Engineer: The target is L-2-amino-thiazoline-4-carboxylic acid hydrolase from Thermoproteota, possibly one domain of it: MAEGGGEQKRLDMRRLSWVRMYNAYFQAMVVEELVEQATKALGTDAAFRAVAEITRKGAMRGFKVLHEEARKAGVDLSGLSLREVLEYEVRCHSFAIEGMGVPFQLWERLEELEPGRRYALHAGRCNYAERVKRLPATCAVCLGFFSGILTRFGHDTRWVRSRERARQLCHLPPEQRPRYVVYRDPGTPLPQCRIVVERLECPDQQREGEG

The starting binder is a nanobody: QVQLQESGGGLVAAGGSLRLSCAASGNTLRIISMGWYRQAPGKERELVASIVVFRNKVYADSVKGRFTISRDNAKNTVYLAMASLKPEDTAVYYCAAALAGFFPDFLRILNEPDYWGQGTQVTVSS

Here is the predicted structure of the unmutated complex.
């Protein structure tokens, strides 16, 4: 019936092998070695900042390529709402690929705490929980990643160490402030994880009516 | 597993209209694209229309302006409204769904959907 089945299967296996190899390199280079070496050289707080900014910029560059490839296929990703971007990420990170080691963090659900304003991503188990206990800057990988992805999709987002620390962004000139912040919920004990994305609201500024 | 149930095919005169429906059931959490493909006798299966990443609509050039894809999120259902039908639109129409991947490839999502319906015949008479 269909010709080319053998060739298509070989191409599918080749793509799967590249995904597995890429994940292995990412885990070894970014999640493990970058965090460990930065912590040794700089201490935990500076390492956290460095890792988060590196992963933020990496995500922005990588998702720029994704947007370009989507456009070539006739798909325009520029109009997705914050909720839609977060739901997209949950769907992309809700499964493990057979034969893959520790993948990017898996998310089991998205919670809408305040529509358009505050959301939480839930993981029953952080894939990096044991590393986080030893090397707390490991969490910067996820926070940097989300800050970069959301910003690439048009929802300017900055990572912060905590909700309390988000208020420090209000010292920036209004035009330099992000729309949203992302942080790990400290009330969720390991090995569980809860990442919160919420709109930055500053006392000297009235709300905009749109996202 | 995802199951796709199609309906709405049939015989229609040239210039006429028809509306196809496809409902998804089962484990639909990972679905990122749902759309319609068709296969005419002696030809390869081709994309007709798809909704990708929630709201992005993609149409084959041959159906632009005549076909409209839409979605009822509450029912996990996509529709294909076909107007100004031509004899060359005669084919078996398949509903298909693609799952979100860790590294999404939009050409793969559009060209290699993960689940297929059984197909419904559309015949356009002269």
């Amino acid at each position: 019936m269909a010709e080319g089945g053998g060739e298509q299967k070989r191409l599918d296996m080749r793509r799967l092998s590249w995904v597995r190899m890429y994940n292995a390199y990412f885990q070894a280079m970014v999640v493990e070695e970058l965090v460990e070496q930065a912590t040794k050289a700089l201490g935990t707080d500076a390492a956290f900042r460095a890792v988060a900014e590196i992963t933020r910029k990496g995500a922005m560059r990588g998702f720029k390529v994704l947007h370009e490839e989507a456009r070539k296929a006739g798909v325009d990703l520029s109009g997705l709402s914050l909720r839609e971007v977060l739901e997209y990420e949950v769907r992309c990170h809700s499964f493990a690929i057979e034969g893959m080691g520790v993948p990017f963090q898996l998310w089991e659900r998205l919670e809408e705490l305040e529509p358009g304003r505050r959301y939480a991503l839930h993981a029953g188990r952080c894939n990096y929980a044991e590393r986080v206990k030893r090397l707390p800057a490991t969490c910067a990988v996820c926070l940097g990643f989300f800050s970069g992805i959301l910003t690439r999709f048009g929802h300017d987002t900055r990572w912060v160490r905590s909700r309390e620390r988000a208020r420090q962004l209000c010292h920036l000139p209004p035009e330099q402030r992000p729309r949203y912040v992302v942080y790990r919920d400290p009330g969720t004990p390991l090995p569980q994880c809860r990442i919160v994305v919420e709109r930055l609201e500053c006392p000297d500024q009235q709300r905009e009516g749109e996202g | 597993q995802v199951q796709l149930q199609e309906s709405g095919g049939g015989l229609v005169a040239a210039g006429g209209s028809l509306r196809l429906s496809c409902a998804a059931s089962g484990n639909t959490l990972r679905i990122i694209s749902m759309g319609w493909y068709r296969q005419a006798p002696g030809k390869e299966r081709e994309l007709v229309a798809s909704i990708v990443v929630f709201r992005n609509k993609v149409y084959a050039d041959s159906v632009k302006g005549r076909f409209t894809i839409s979605r009822d999120n509450a029912k996990n259902t996509v529709y294909l409204a076909m107007a100004s039908l031509k004899p060359e639109d005669t084919a078996v129409y398949y509903c298909a769904a693609a799952l979100a991947g860790f590294f999404p490839d939009f050409l793969r999502i559009l060209n290699e959907p993960d689940y297929w319906g059984q197909g419904t015949q559309v015949t356009v008479s002269s």

Where does it sit?

Analyst: Across helices and loops of the target. Numbering each chain sequentially, the binder's CDR1 meets target Y88, R91 and F95. CDR2 covers the target's V75 to L80 loop and helical E84 to R91. CDR3 reaches a largely hydrophobic surface including target V19, L66, A70 and I97. All structures and outcomes here are computed, not measured. Each mutant is compared with the template, meaning the best design so far.

Engineer: True or false: P104F, in the binder's CDR3, costs some binding.

Analyst: False; binding is predicted to be retained. The proline only grazes target L66, Y88 and C92, while phenylalanine packs against them. There seems to be room for the ring, but filling it brings no clear benefit, so proline stays.

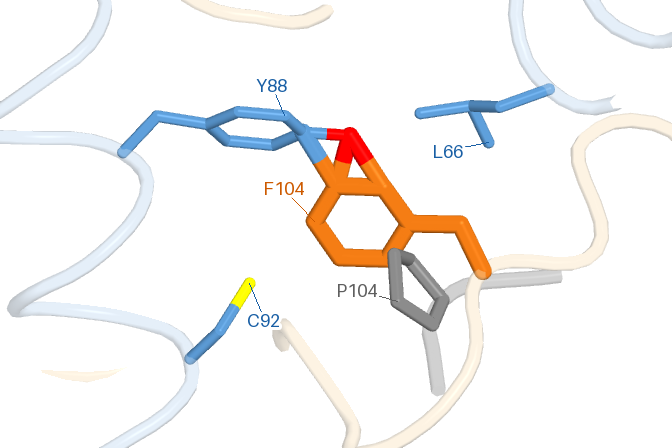
P104F beside target L66, Y88 and C92, with the old side chain gray, the new one orange and target residues blue. Each close-up shows one of several predicted models, with close polar atoms joined by dashes; only those that persist from model to model count as bonds in the text.

Engineer: Does L107R, also in CDR3, make binding tighter or looser?

Analyst: Tighter, by prediction, and this mutant becomes the template. Leucine rests on target A73, whereas arginine only brushes K72 and A73. Those contacts don't explain the gain, though a charged side chain may suit a partly exposed spot.

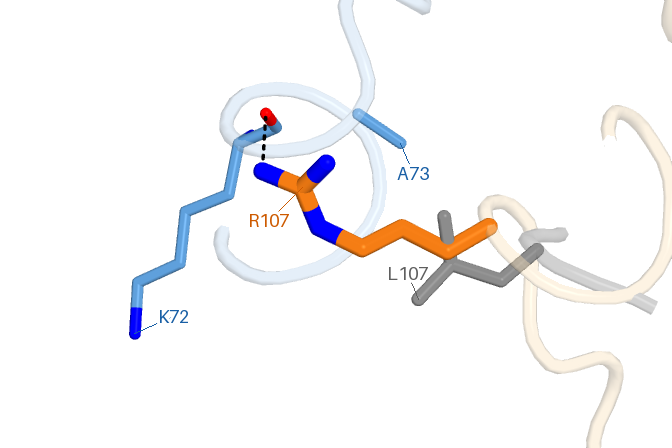
L107R near target K72 and A73.

Engineer: My colleague thinks F106L in CDR3 weakens binding. Is that so?

Analyst: Yes, the prediction agrees. Phenylalanine packs against target L66, A70, V75 and L77, while leucine keeps only A70 and V75. Binder F102 gains contact with target V19, and binder R107 a salt bridge to target E69, but these apparently cannot make up for an underfilled hydrophobic patch. We keep phenylalanine.

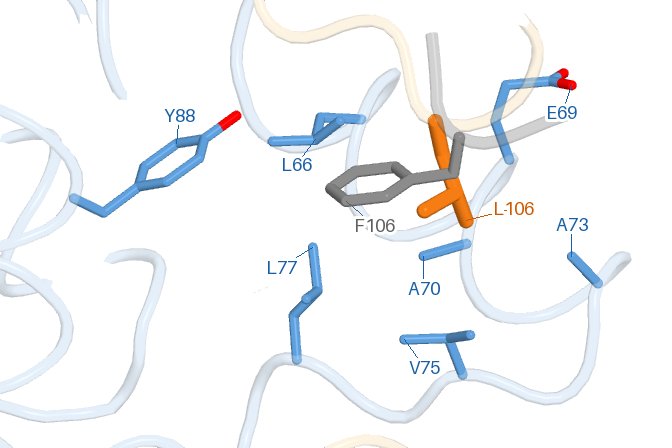
F106L among target L66, A70, V75 and L77.

Engineer: Would swapping the template for the CDR2 mutant F54Y improve our hit?

Analyst: No, it is a predicted setback. Both rings lie against target E84, E87, Y88 and R91, and tyrosine adds hydrogen bonds to R91 and the Y88 backbone. A hydroxyl must shed water to enter an interface, and these bonds may not repay that cost. The change is dropped.

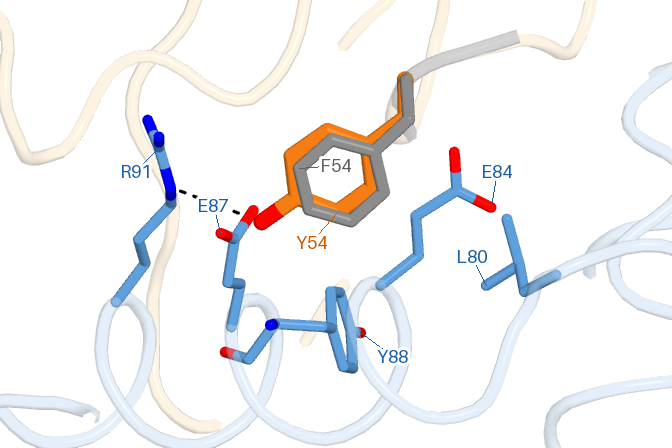
F54Y with target E84, E87, Y88 and R91.

Engineer: Is complex formation favoured or disfavoured by R30F in CDR1?

Analyst: Disfavoured, in the model. Arginine lies against target F95, but phenylalanine settles on S94 instead. Binder L99 picks up target F95, and binder P104 trades target L66 for C92. Arginine's long, flexible chain probably reaches F95 in a way the rigid ring cannot, and it stays.

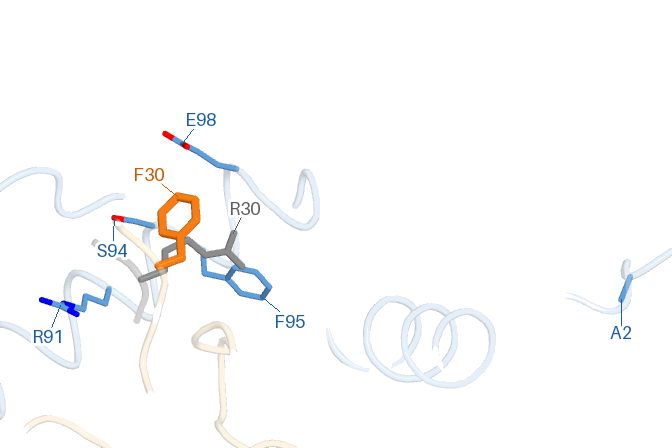
R30F near target S94 and F95.

Engineer: How do F54N in CDR2 and E112Y in CDR3 together affect the thermodynamic favourability of binding?

Analyst: It is predicted to fall steeply. In the template, F54 packs against target E84, E87, Y88 and R91, while E112 just skims target K9. The mutant cannot be placed reliably on the target, so its contacts are unknown, and this pair alone cannot tell us which change is responsible. Neither is kept.

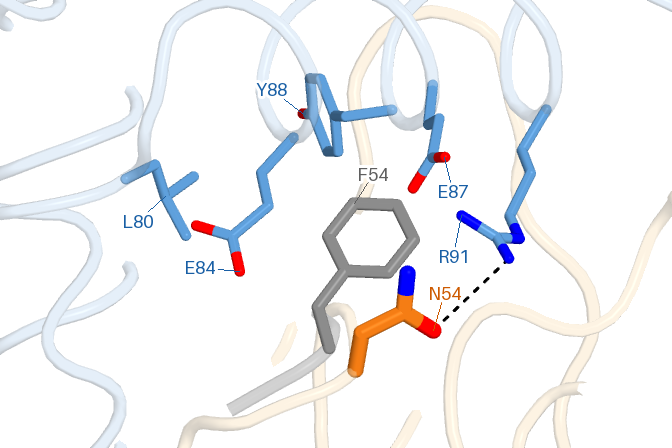
F54N, one of the paired changes, with target E84, E87, Y88 and R91.

Engineer: True or false: L110I in CDR3 costs binding.

Analyst: False; computed binding holds about level. Leucine has glancing contact with target A73 and V75, and isoleucine sits more firmly on A73. Either hydrophobic shape seems adequate here, so the template is unchanged.

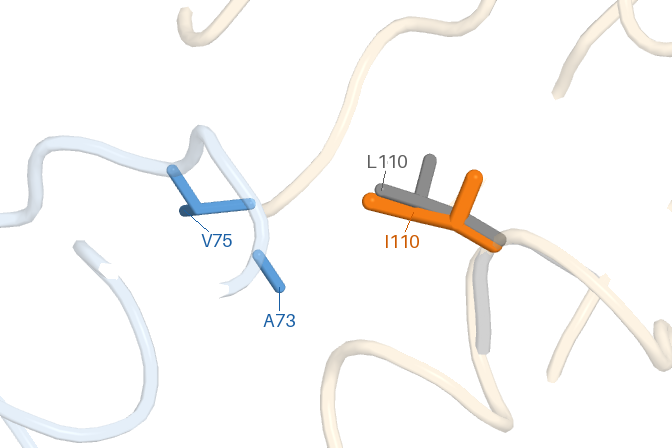
L110I beside target A73 and V75.

Engineer: Does the CDR1 mutant I31V bind more tightly or more loosely?

Analyst: Neither; it is expected to bind about as well. Both residues hydrogen-bond to target R91 through their backbone, which is probably why trimming the side chain matters little. Isoleucine remains.

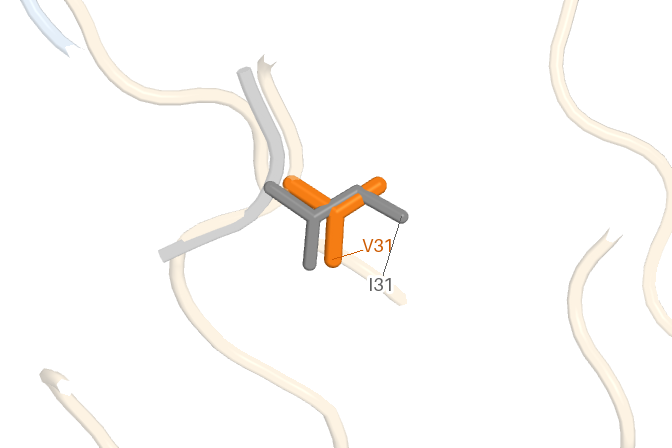
I31V, with no target residue close enough to be drawn.

Engineer: My colleague expects poorer binding from F102I in CDR3. Do you?

Analyst: No, predicted binding is comparable. Phenylalanine contacts target H93 and F104, and isoleucine keeps both while adding target I97. This suggests that hydrophobic bulk matters more here than an aromatic ring. With no clear gain, phenylalanine stays.

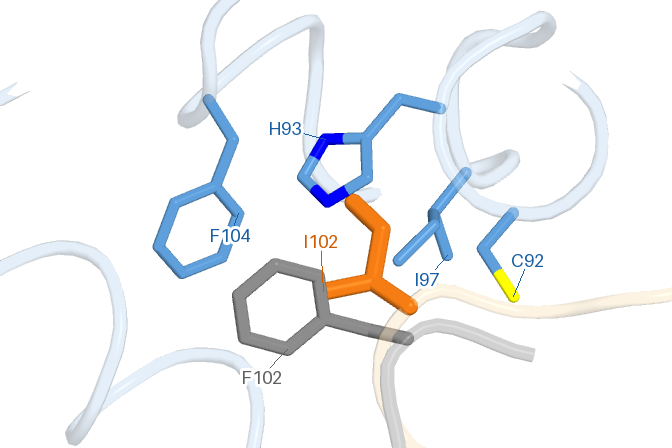
F102I against target H93, I97 and F104.

Engineer: Would adopting L29F in CDR1 improve the hit?

Analyst: No, it is modelled as a lateral move. Leucine makes only slight contact with target R91, while phenylalanine packs against R91 and S94. Extra contact on this polar surface appears to be worth little, so we keep leucine.

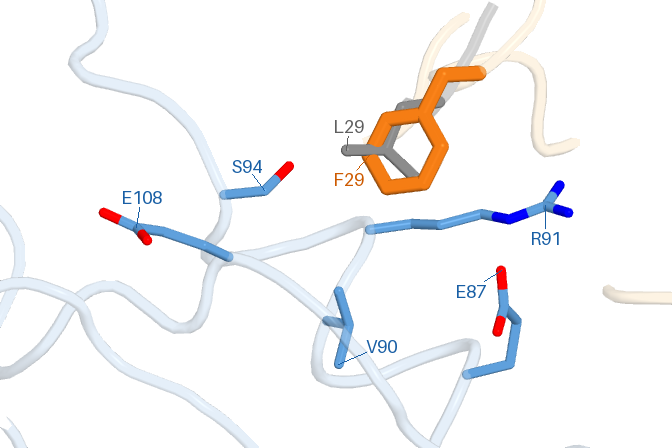
L29F next to target R91 and S94.

Engineer: Is complex formation favoured by F54N on its own?

Analyst: It is predicted to be disfavoured. Asparagine hydrogen-bonds to target E87 and R91 but gives up the ring's packing on them and on E84 and Y88. Binder R55 gains a hydrogen bond to the target G79 backbone, and binder P104 loses target L66. As with tyrosine, added polar bonds don't beat a plain ring, so phenylalanine stays. The loss is smaller than with E112Y alongside, suggesting that change adds harm in the pair.

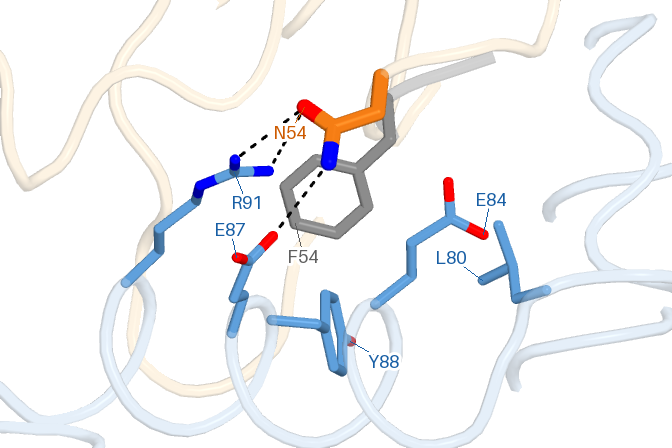
F54N with target E84, E87, Y88 and R91.

Engineer: What does Y115K in CDR3 do to the favourability of binding?

Analyst: It is essentially unaffected in the calculation. Tyrosine touches target G6, near the N terminus, while lysine finds no lasting partner. Elsewhere, binder R108 forms a salt bridge with target D12. The tyrosine contact looks dispensable, but the change earns no place in the template.

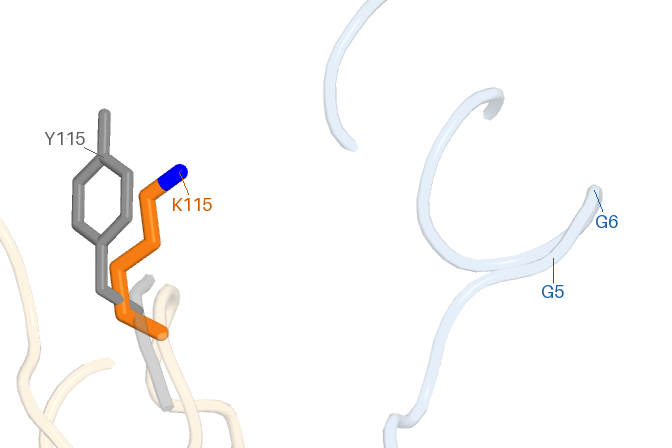
Y115K near target G5 and G6.

Engineer: True or false: Y115R costs binding.

Analyst: False; it is expected to be retained. Arginine also loses target G6 and makes no stable contact of its own. That glycine-rich stretch is probably too flexible to offer much grip. Tyrosine remains.

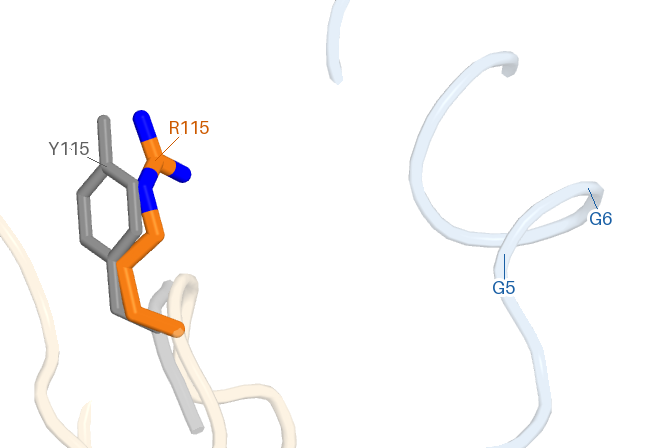
Y115R near target G5 and G6.

Engineer: Is binding tighter or looser with G101R in CDR3?

Analyst: Tighter, according to the prediction, so this is the new template. Glycine and arginine both only skirt target C92 and F95. The differences lie next door: binder F102 gains a backbone hydrogen bond to target H93, and binder F103 packs against target M100. Replacing flexible glycine may help settle the loop.

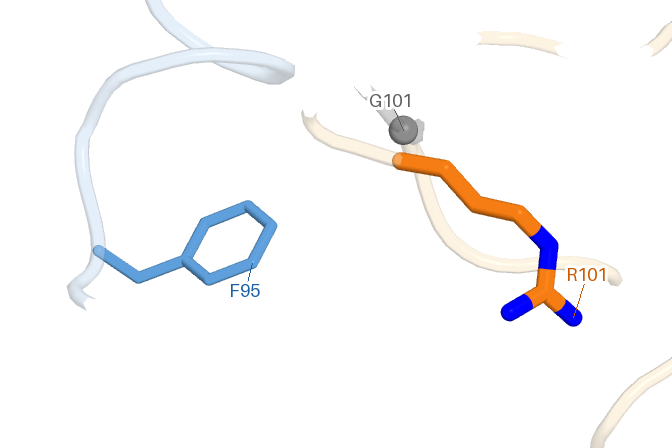
G101R beside target F95.

Engineer: My colleague thinks F102T with F106V, both in CDR3, binds more poorly. Is that true?

Analyst: Yes, far more poorly, by prediction. F102 has its backbone bond to target H93 and packs against target H93, I97, M100 and F104, whereas threonine merely grazes target P103. Valine at binder position 106 keeps target A70 and V75 but loses L66 and L77. Binder F103 also loses target M100. Shrinking both rings probably strips away much of the hydrophobic contact, though the blame can't be divided. Both changes are dropped.

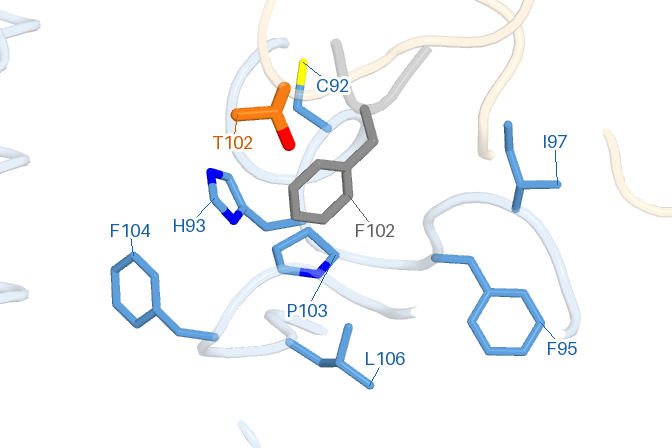
F102T, one of the paired changes, among target H93, I97, P103 and F104.

Engineer: Would taking R55K in CDR2 together with R101E in CDR3 improve our hit?

Analyst: Yes, a predicted improvement, and both enter the template. Lysine keeps arginine's packing on target L80 and its salt bridge to E84, adding packing on E84 and a hydrogen bond to the G79 backbone. Glutamate, like the arginine it replaces, lightly touches target C92 and F95, and it also brushes target R15, whose positive charge may suit it.

Binder F102 gains target L106 but loses its backbone bond to target H93, while binder F103 exchanges target M100 for Y22. Neither change is tested alone, so the credit belongs to the pair.

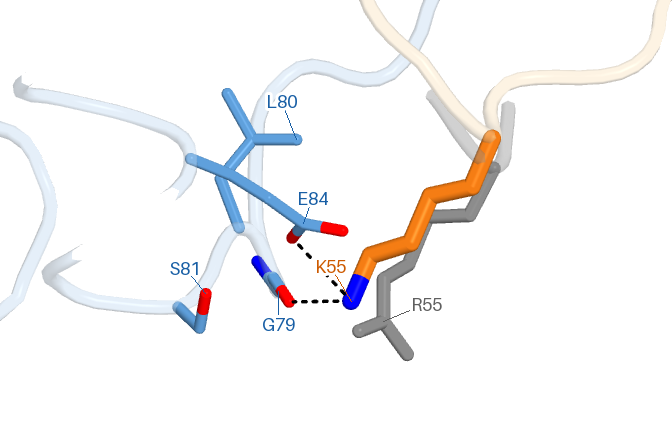
R55K, one of the paired changes, with target G79, L80 and E84.

Engineer: Does R30L in CDR1 favour or disfavour complex formation?

Analyst: It disfavours it, in the model. Leucine loses arginine's packing on target F95 and makes only faint contact with target E7 and S94. Both hydrophobic replacements miss F95, so arginine's reach, and perhaps its charge, seems to matter. It stays.

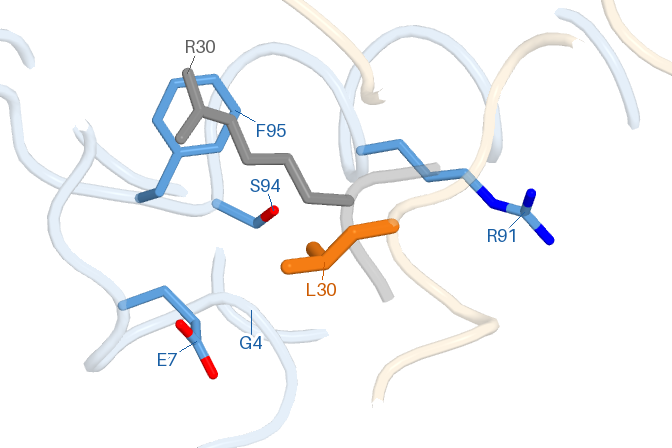
R30L near target E7, S94 and F95.

Engineer: How does the favourability of binding respond to F106W with Y115N, both in CDR3?

Analyst: The computed favourability goes down, so neither is kept. Tryptophan retains target A70, V75 and L77 and adds Y88, but loses L66. Binder F102, F103 and P104 also lose target L106, V19 and L66, respectively. Neither residue at binder position 115 holds a steady contact. The larger ring may be displacing the loop, although the pairing leaves that unproven.

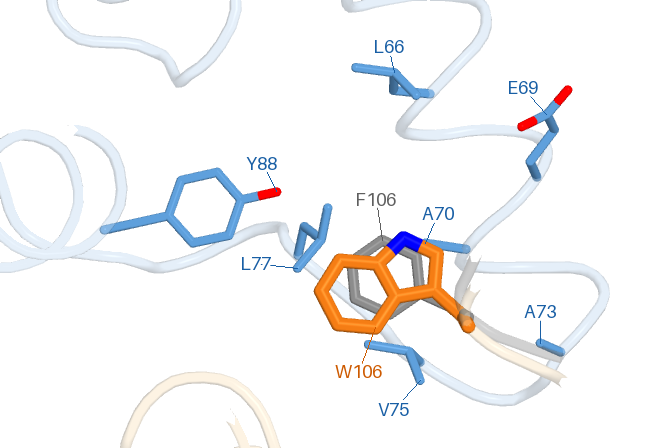
F106W, one of the paired changes, among target L66, A70, V75, L77 and Y88.

Engineer: Which design comes out best overall?

Analyst: The one carrying R55K, G101E and L107R relative to the start. It is predicted to bind far better than the starting nanobody, with a confidently modelled interface.

Its sequence is: QVQLQESGGGLVAAGGSLRLSCAASGNTLRIISMGWYRQAPGKERELVASIVVFKNKVYADSVKGRFTISRDNAKNTVYLAMASLKPEDTAVYYCAAALAEFFPDFRRILNEPDYWGQGTQVTVSS

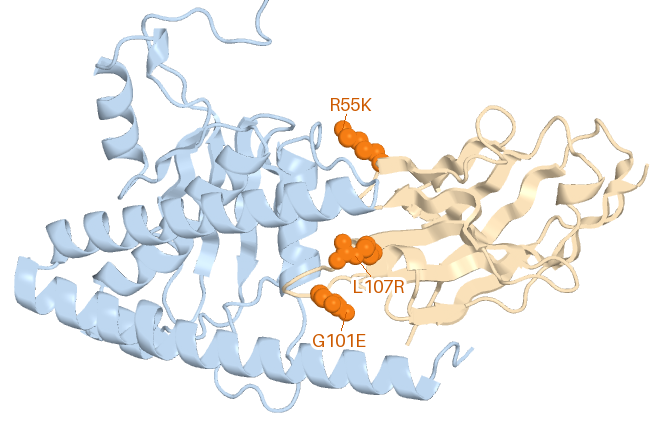
The final complex, with the target pale blue, the binder pale orange and side chains that differ from the start as orange spheres.

Engineer: So what does this target want from a binder?

Analyst: The predictions favour well-fitted hydrophobic side chains at the core. Binder position 54 does best with phenylalanine against target E84, E87, Y88 and R91. So does binder position 106, against target L66, A70, V75 and L77; every mutant altering it loses L66 there and fares worse. Binder position 102 accepts phenylalanine or isoleucine by target H93 and F104. Binder V53 and F103 add packing, though neither is varied.

Around that core, the predictions favour arginine at binder position 30, reaching target F95, and at 107. They also favour binder K55, bridging to target E84, together with binder E101. Binder positions 29, 31, 104, 110 and 115 tolerate the single changes tried without clear benefit.

Avoid polar replacements at binder position 54, hydrophobic ones at 30, and shrinking 106, alone or with 102. Extra hydrogen bonds or packing do not by themselves mean better predicted binding.